Antibody Fv design against a Sphingomonadales SPOR domain-containing protein

Target sequence: MDITKIEVPRERNEPVSPPPTLAHPARHWVQVATGKDISALAFDWRRIARKADKLLDGKGPFTTPWVEANRLLAGPYDTASAARLVVNQLKENGIDSFTFTSDAGQEIAPLD

Starting Fv: VH: QVQLVQSGAEVKKPGSSVKVSCKASGYTSTNDLSHWVRQAPGQGLEWMGWILPYYDITQYNEKFKGRVTITADKSTSTAYMELSSLRSEDTAVYYCARGPFSLGYWGQGTTVTVSS VL: DIQMTQSPSSLSASVGDRVTITCKASQNIYEELAWYQQKPGKAPKSLISSGDFLQSGVPSRFSGSGSGTDFTLTISSLQPEDFATYFCQQHRNATYTFGQGTKVEIK

Folding the sequences together gives this model.
């Protein structure tokens, strides 16, 4: 079913007040690992952050569910381009990573 | 770097099954997905599914769900794809591939021929 | 499932030409798209991930652009070794899909 065909005609994108439960926009992240075991991801973060030579300072760790596993994320970053720059910088330190853009309202939890 | 070596070519009759193996070397990551992708003669690439071997989590292309089983043996760093109830249109090259999200490393391919 | 539509299905070009291949997703995949190169009888080779991130060892004449639903692979100056088939692939969903491929041939 395509409920997007019921739309109000508008010439400009005017802000619509979000529902009280969806207070934030899509956010930009750098995914550095994937795993089911939260304690293993915490270990992965410490290893990766150490190798990153301060590139990830103050940027995490965060997690969000993905299938029966979790994404391990650094961020948020202000733009997709800022996240891609970090991916490039991490690659120079021998760290493979990918940009990820969360949907508006998607829960992204700090990893304690 | 990761190298993926697949089992040899197979000739099968319709209605039978095939099991293709993919052994990884230089591999230790718990985060890598092991994918299976096939390519029929003269056709494009078709994703079949993946396994996250450390956690035994799978996802399948709905087209193959019920006929494909992807498994892994962590002790040998080997992934397997078994396709049952083979038909002539299952004739293809079957590739394994690996990566956390994109398919960064590929095996050499395994030709499976299903002939009546 | 997210459908991926490539265009053109084939093209003819000369060495030195600028080549552009497009890929359209049936829904928003943000930047989560990869490009692969495949030569006859060979496994595919990863070129680009996350829309624009060049893989190790890939020449700088290859570039990717786009986000949302519309993506482009560009070869700025085609070389003899670039005659191949190119595939896009979305990695937004856990269930991956490929475009149908674009064959780049010698004119």

The site on this SPOR domain-containing protein spans strands carrying T34, W66 and F98 to T101, loops carrying K36, V67 and D103, and helical residues R84 and N88. Binder residues are prefixed HC (heavy chain) or LC (light chain), and unprefixed residues belong to the target. Numbering runs sequentially along each chain rather than by an antibody scheme.

All structures and binding effects here are computed predictions, not laboratory measurements. Each candidate is built on and compared with the baseline, the best design so far, initially the starting Fv.

Once HC Y55H + LC Y30R + LC S50Y is adopted, the binder is predicted to bind far more loosely. In the baseline, HC Y55 lies against G35 and K36, LC Y30 touches T101 and hydrogen-bonds to D103, and LC S50 grazes R84, F98 and T99. The candidate cannot be placed reliably, so lost tyrosine contacts and crowding at LC 50 are only possible explanations.

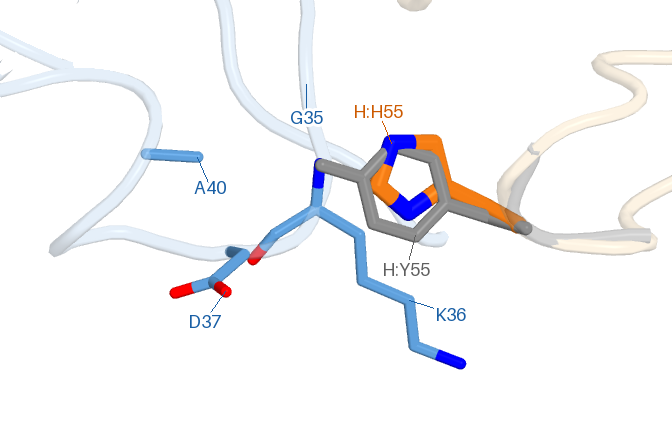
HC Y55H overlaid on the baseline pose near G35 and K36, with the old side chain gray, the new one orange and target residues blue. In every panel, a dashed line is a polar contact in that particular model; a bond that most other predictions lack is treated as absent in the text.

The HC S102G + LC Y30G candidate is modelled as a much weaker binder. Neither glycine holds a contact, so the light touch on F98 and the tyrosine's hold on T101 and D103 disappear. New contacts elsewhere, including an LC E32 salt bridge to R71, apparently do not compensate.

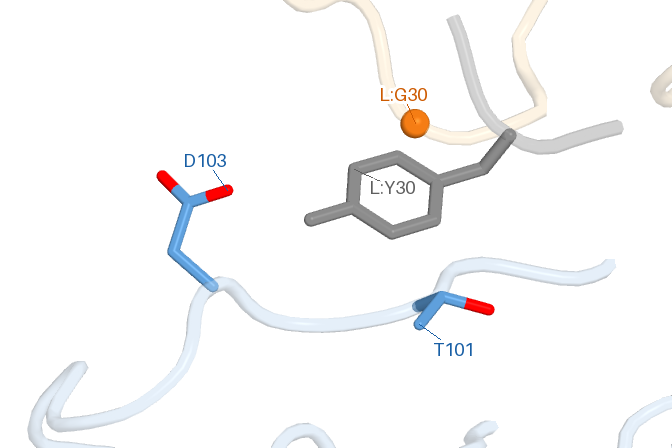
LC Y30G beside T101 and D103.

Relative to the baseline, HC L52R + HC P100L + HC F101P is predicted to leave complex formation about unaffected. The arginine reaches T34 and hydrogen-bonds to its backbone, where leucine had no stable contact. Both CDR-H3 positions still meet F98, but HC 101 loses Q31. Gains and losses may cancel, and the baseline stays.

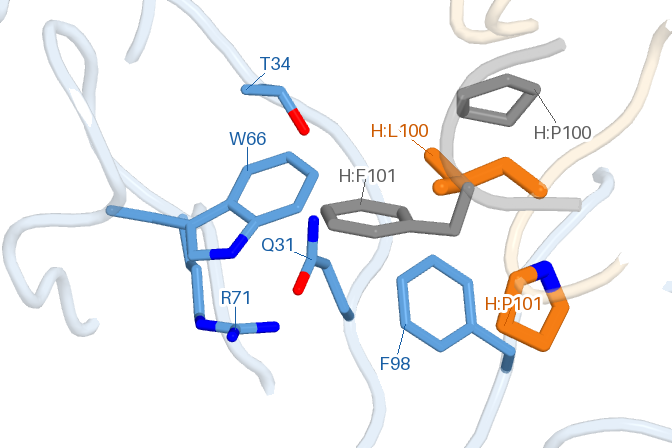
HC F101P and HC P100L with Q31, T34 and F98.

The predicted affinity of LC S50A is about the same as the baseline's. The serine only brushes R84, F98 and T99, while the alanine hydrogen-bonds to R84 through its backbone and LC E31 gains contact with A80. The hydroxyl seems dispensable, but the substitution is not kept.

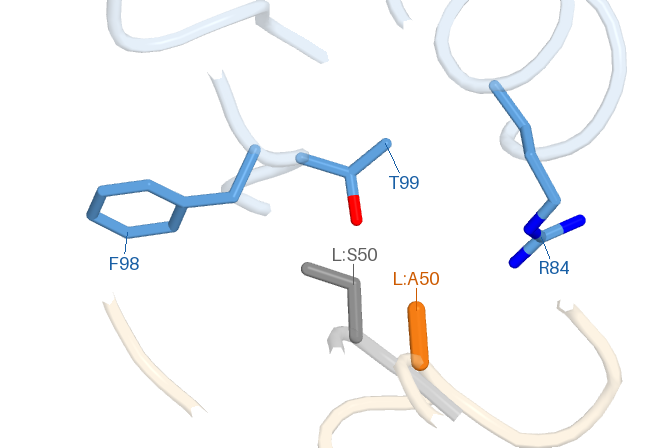
LC S50A near R84, F98 and T99.

If the binder takes on HC T30I, its engagement is expected to be preserved. Neither side chain makes lasting contact with the target, so the extra hydrophobic surface probably has nothing to cover.

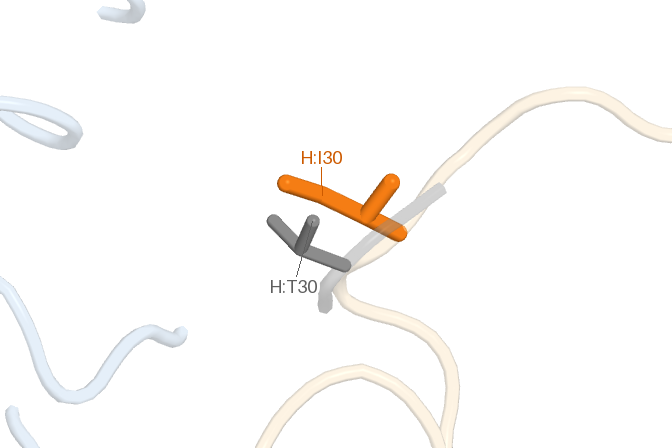
HC T30I, with no target residue close enough to draw.

With HC N31S + HC F101L + LC F53Y, the binder is predicted to bind more tightly, and this becomes the baseline. The smaller HC S31 keeps the A33 contact and the hydrogen bond to the T34 backbone, and now also nestles against T34. HC L101 retains F98 but lets go of Q31. The ring at LC 53 moves from N88 to R84, and the LC S50 backbone bonds to R84. This comparison alone cannot divide the credit.

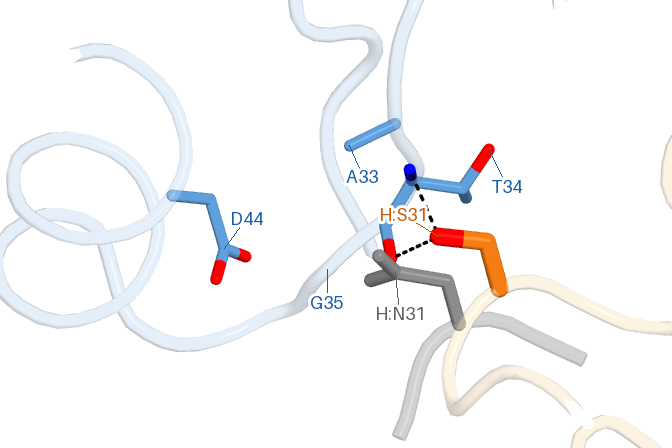
HC N31S beside A33, T34 and G35.

The HC L52M candidate is modelled as a stronger binder and is carried forward. Leucine only skims T34 and A69, whereas methionine settles against T34, plausibly because its flexible, unbranched chain reaches farther. The gain comes despite losing the LC S50 backbone bond to R84.

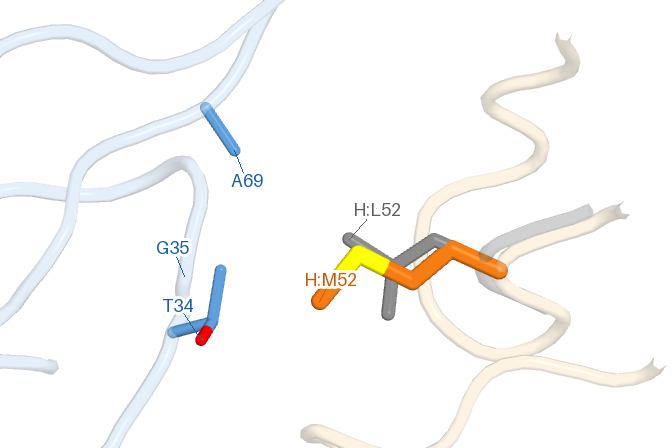
HC L52M among T34, G35 and A69.

Against this baseline, LC Y30L + LC E31R + LC T95S is predicted to strongly disfavor complex formation. No trustworthy pose emerges, but the chemistry suggests causes. Leucine cannot reproduce the LC Y30 hydrogen bond to D103, and arginine replaces the carboxylate that bonds to T99 and T101 with a longer, positive group. LC T95 had no stable contact to lose.

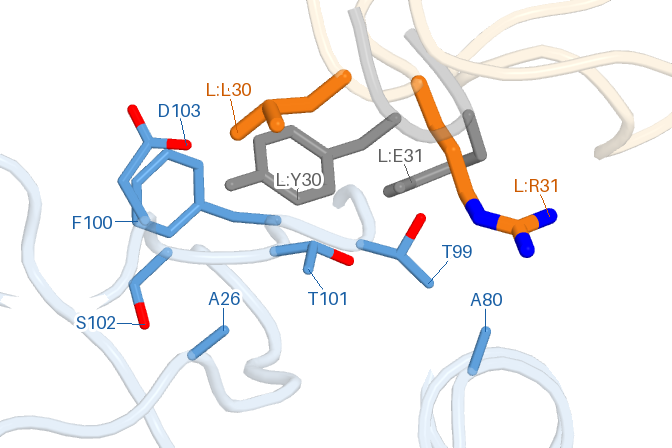
LC Y30L and LC E31R near T99, T101 and D103.

Computed affinity for HC T30R is essentially unchanged, and the baseline stands. Arginine, like threonine, only grazes T34 and finds no partner for its charge.

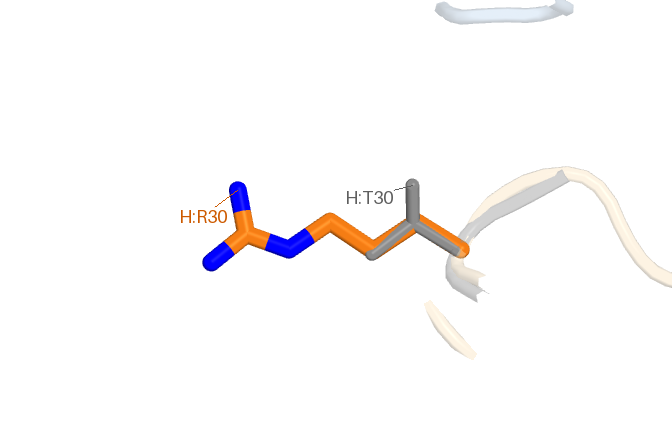
HC T30R, with no target residue within drawing range.

If the binder takes on HC L101F, its engagement is expected to be impaired. Both residues contact F98, and LC Y53 even gains N88, so the contacts do not explain the drop. Because this reverses one earlier substitution by itself, it supports leucine here, perhaps as an easier fit than a rigid ring.

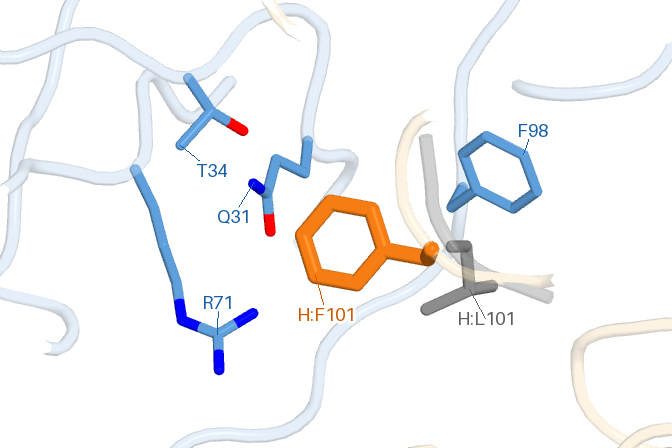
HC L101F with Q31, R71 and F98.

Once HC M52R + LC E31D + LC N93Y is adopted, predicted binding is far looser. The pose shifts, with HC R52 bonding to the T34 backbone and pairing with D44. The shorter LC D31 keeps T99 and pairs with R84 but loses T101, while LC Y93 newly brushes W66. The HC S31 bond to T34, the HC L33 contact with W66 and the HC W50 contact with V67 all vanish. New salt bridges seem a poor trade for the original seating.

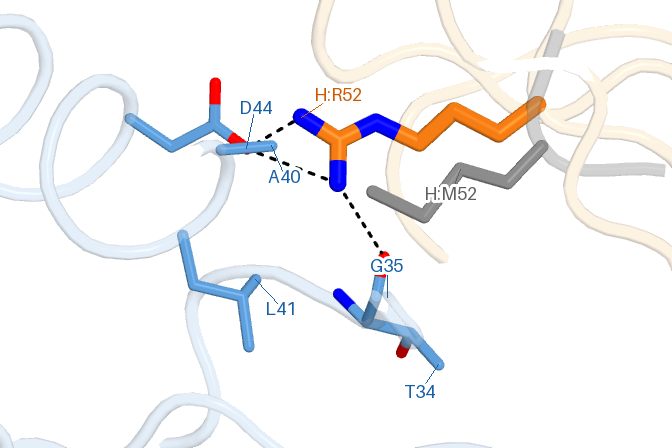
HC M52R near T34 and D44, with the old binder overlaid on the new pose.

The HC L103A + LC A94S candidate is modelled as a weaker binder. HC 103 has no stable target contact either way, LC 94 still meets W66, and LC D52 gains contact with R84, so the cause is unclear. A smaller HC 103 may support CDR-H3 less well, or a hydroxyl may suit the tryptophan less than a methyl does.

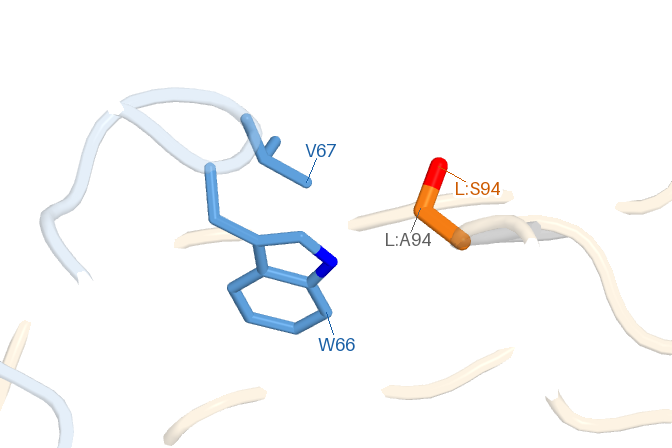
LC A94S beside W66 and V67.

Relative to the baseline, LC R92E is predicted to disfavor complex formation sharply. The arginine hydrogen-bonds to the T101 backbone and forms a salt bridge with D103. The glutamate candidate has no dependable pose, but it would put a negative charge near D103, making repulsion a likely cause.

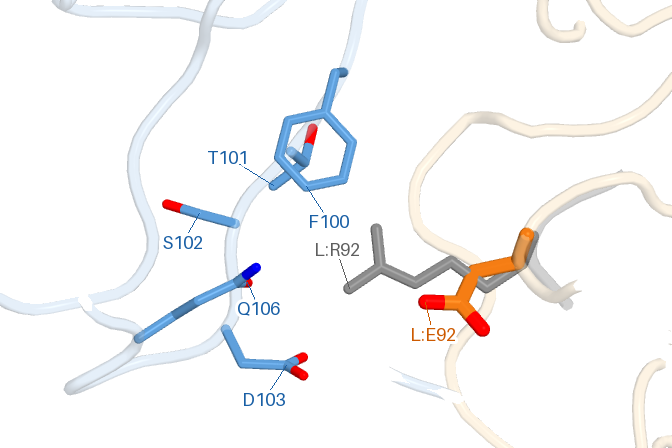
LC R92E overlaid on the baseline pose near T101 and D103.

The predicted affinity of HC S102W + LC H91Y is higher, and the pair enters the baseline. Tryptophan lays its broad ring against F98, where serine had no stable contact, while LC 91 stays off the target before and after. Elsewhere, HC L101 reaches W66, LC E32 pairs with R71 and LC Y53 hydrogen-bonds to N88. Covering F98 is an appealing explanation, but LC Y91 could contribute indirectly.

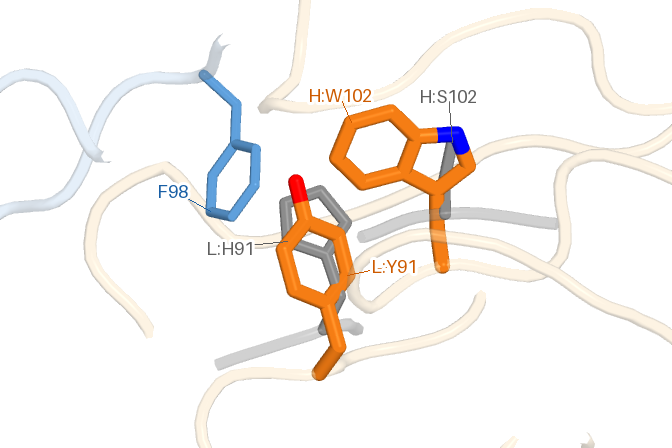
HC S102W and LC H91Y with F98.

If the binder takes on LC R92H, its engagement is expected to hold about steady, so the baseline stays. Histidine loses both the T101 bond and the D103 salt bridge, and nothing evident replaces them. This suggests that the earlier glutamate result owes more to adding negative charge than to removing arginine.

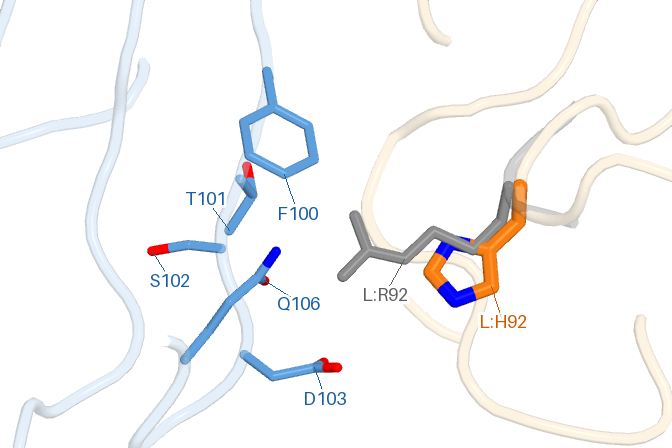
LC R92H near T101 and D103.

With HC Y55V + HC P100I + LC Y53H, the binder is predicted to bind much more loosely. Valine keeps K36 but loses G35, and histidine keeps the N88 bond but leaves R84. Isoleucine adds D96 to its F98 contact and HC I57 gains K36, yet the LC E32 bridge to R71 breaks. Lost tyrosine surface or a CDR-H3 loosened without proline could be responsible.

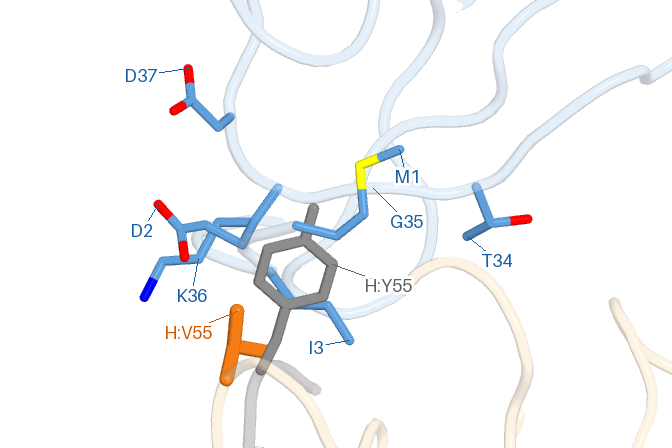
HC Y55V beside G35, K36 and D37.

The HC T30V candidate is modelled as no different from the baseline and is not kept. It gives up only a glancing contact with T34, consistent with a position at the rim of the interface.

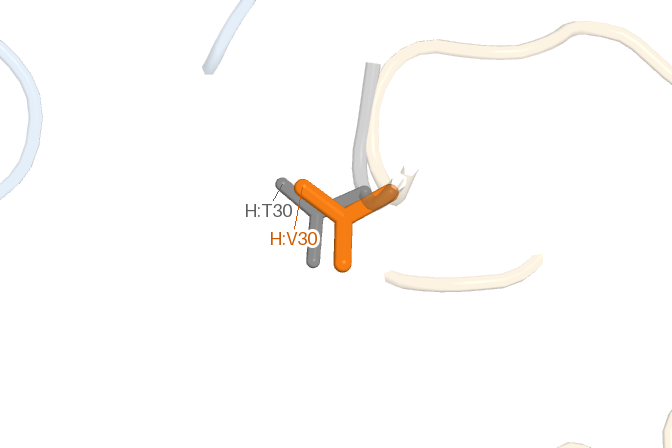
HC T30V, with no target residue near enough to show.

The best design carries HC N31S + HC L52M + HC F101L + HC S102W + LC F53Y + LC H91Y. It is predicted to bind far better than the start, with a confidently modelled interface.

Final Fv: VH: QVQLVQSGAEVKKPGSSVKVSCKASGYTSTSDLSHWVRQAPGQGLEWMGWIMPYYDITQYNEKFKGRVTITADKSTSTAYMELSSLRSEDTAVYYCARGPLWLGYWGQGTTVTVSS VL: DIQMTQSPSSLSASVGDRVTITCKASQNIYEELAWYQQKPGKAPKSLISSGDYLQSGVPSRFSGSGSGTDFTLTISSLQPEDFATYFCQQYRNATYTFGQGTKVEIK

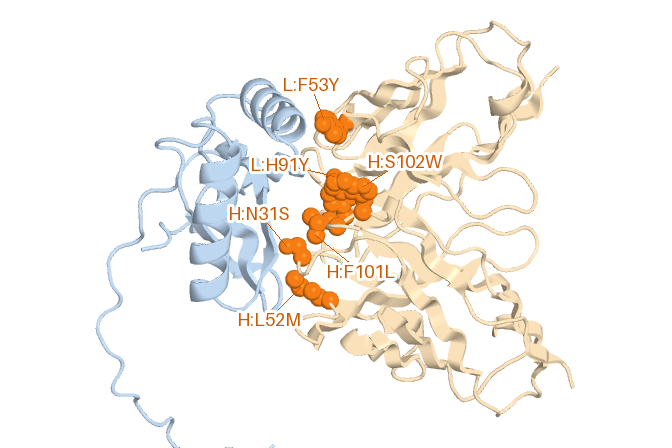
The whole final complex, with the target pale blue, the binder pale orange and side chains that differ from the start as orange spheres.

The predictions favor nonpolar cover for the target's aromatic residues, with HC P100, HC L101 and HC W102 around F98, and HC L33, HC W50 and HC L101 on W66. At T34 they favor flexible HC M52 beside a small hydrogen-bonding residue, HC S31. Single substitutions support methionine over leucine at HC 52 and leucine over phenylalanine at HC 101, while the other retained changes were tested only in groups.

The polar side is modelled as best served by LC Y30 at D103, LC E31 along T99 to T101, acidic LC E32 and LC D52 opposite R71 and R84, and LC Y53 across R84 and N88. HC Y55 covers G35 and K36. The predictions argue against replacing LC Y30, LC E31 or HC Y55, although none was changed alone, and against trading the established pose for new salt bridges. LC 92 tolerates arginine or histidine but disfavors glutamate, and HC 30 offers no predicted gain from any residue tried.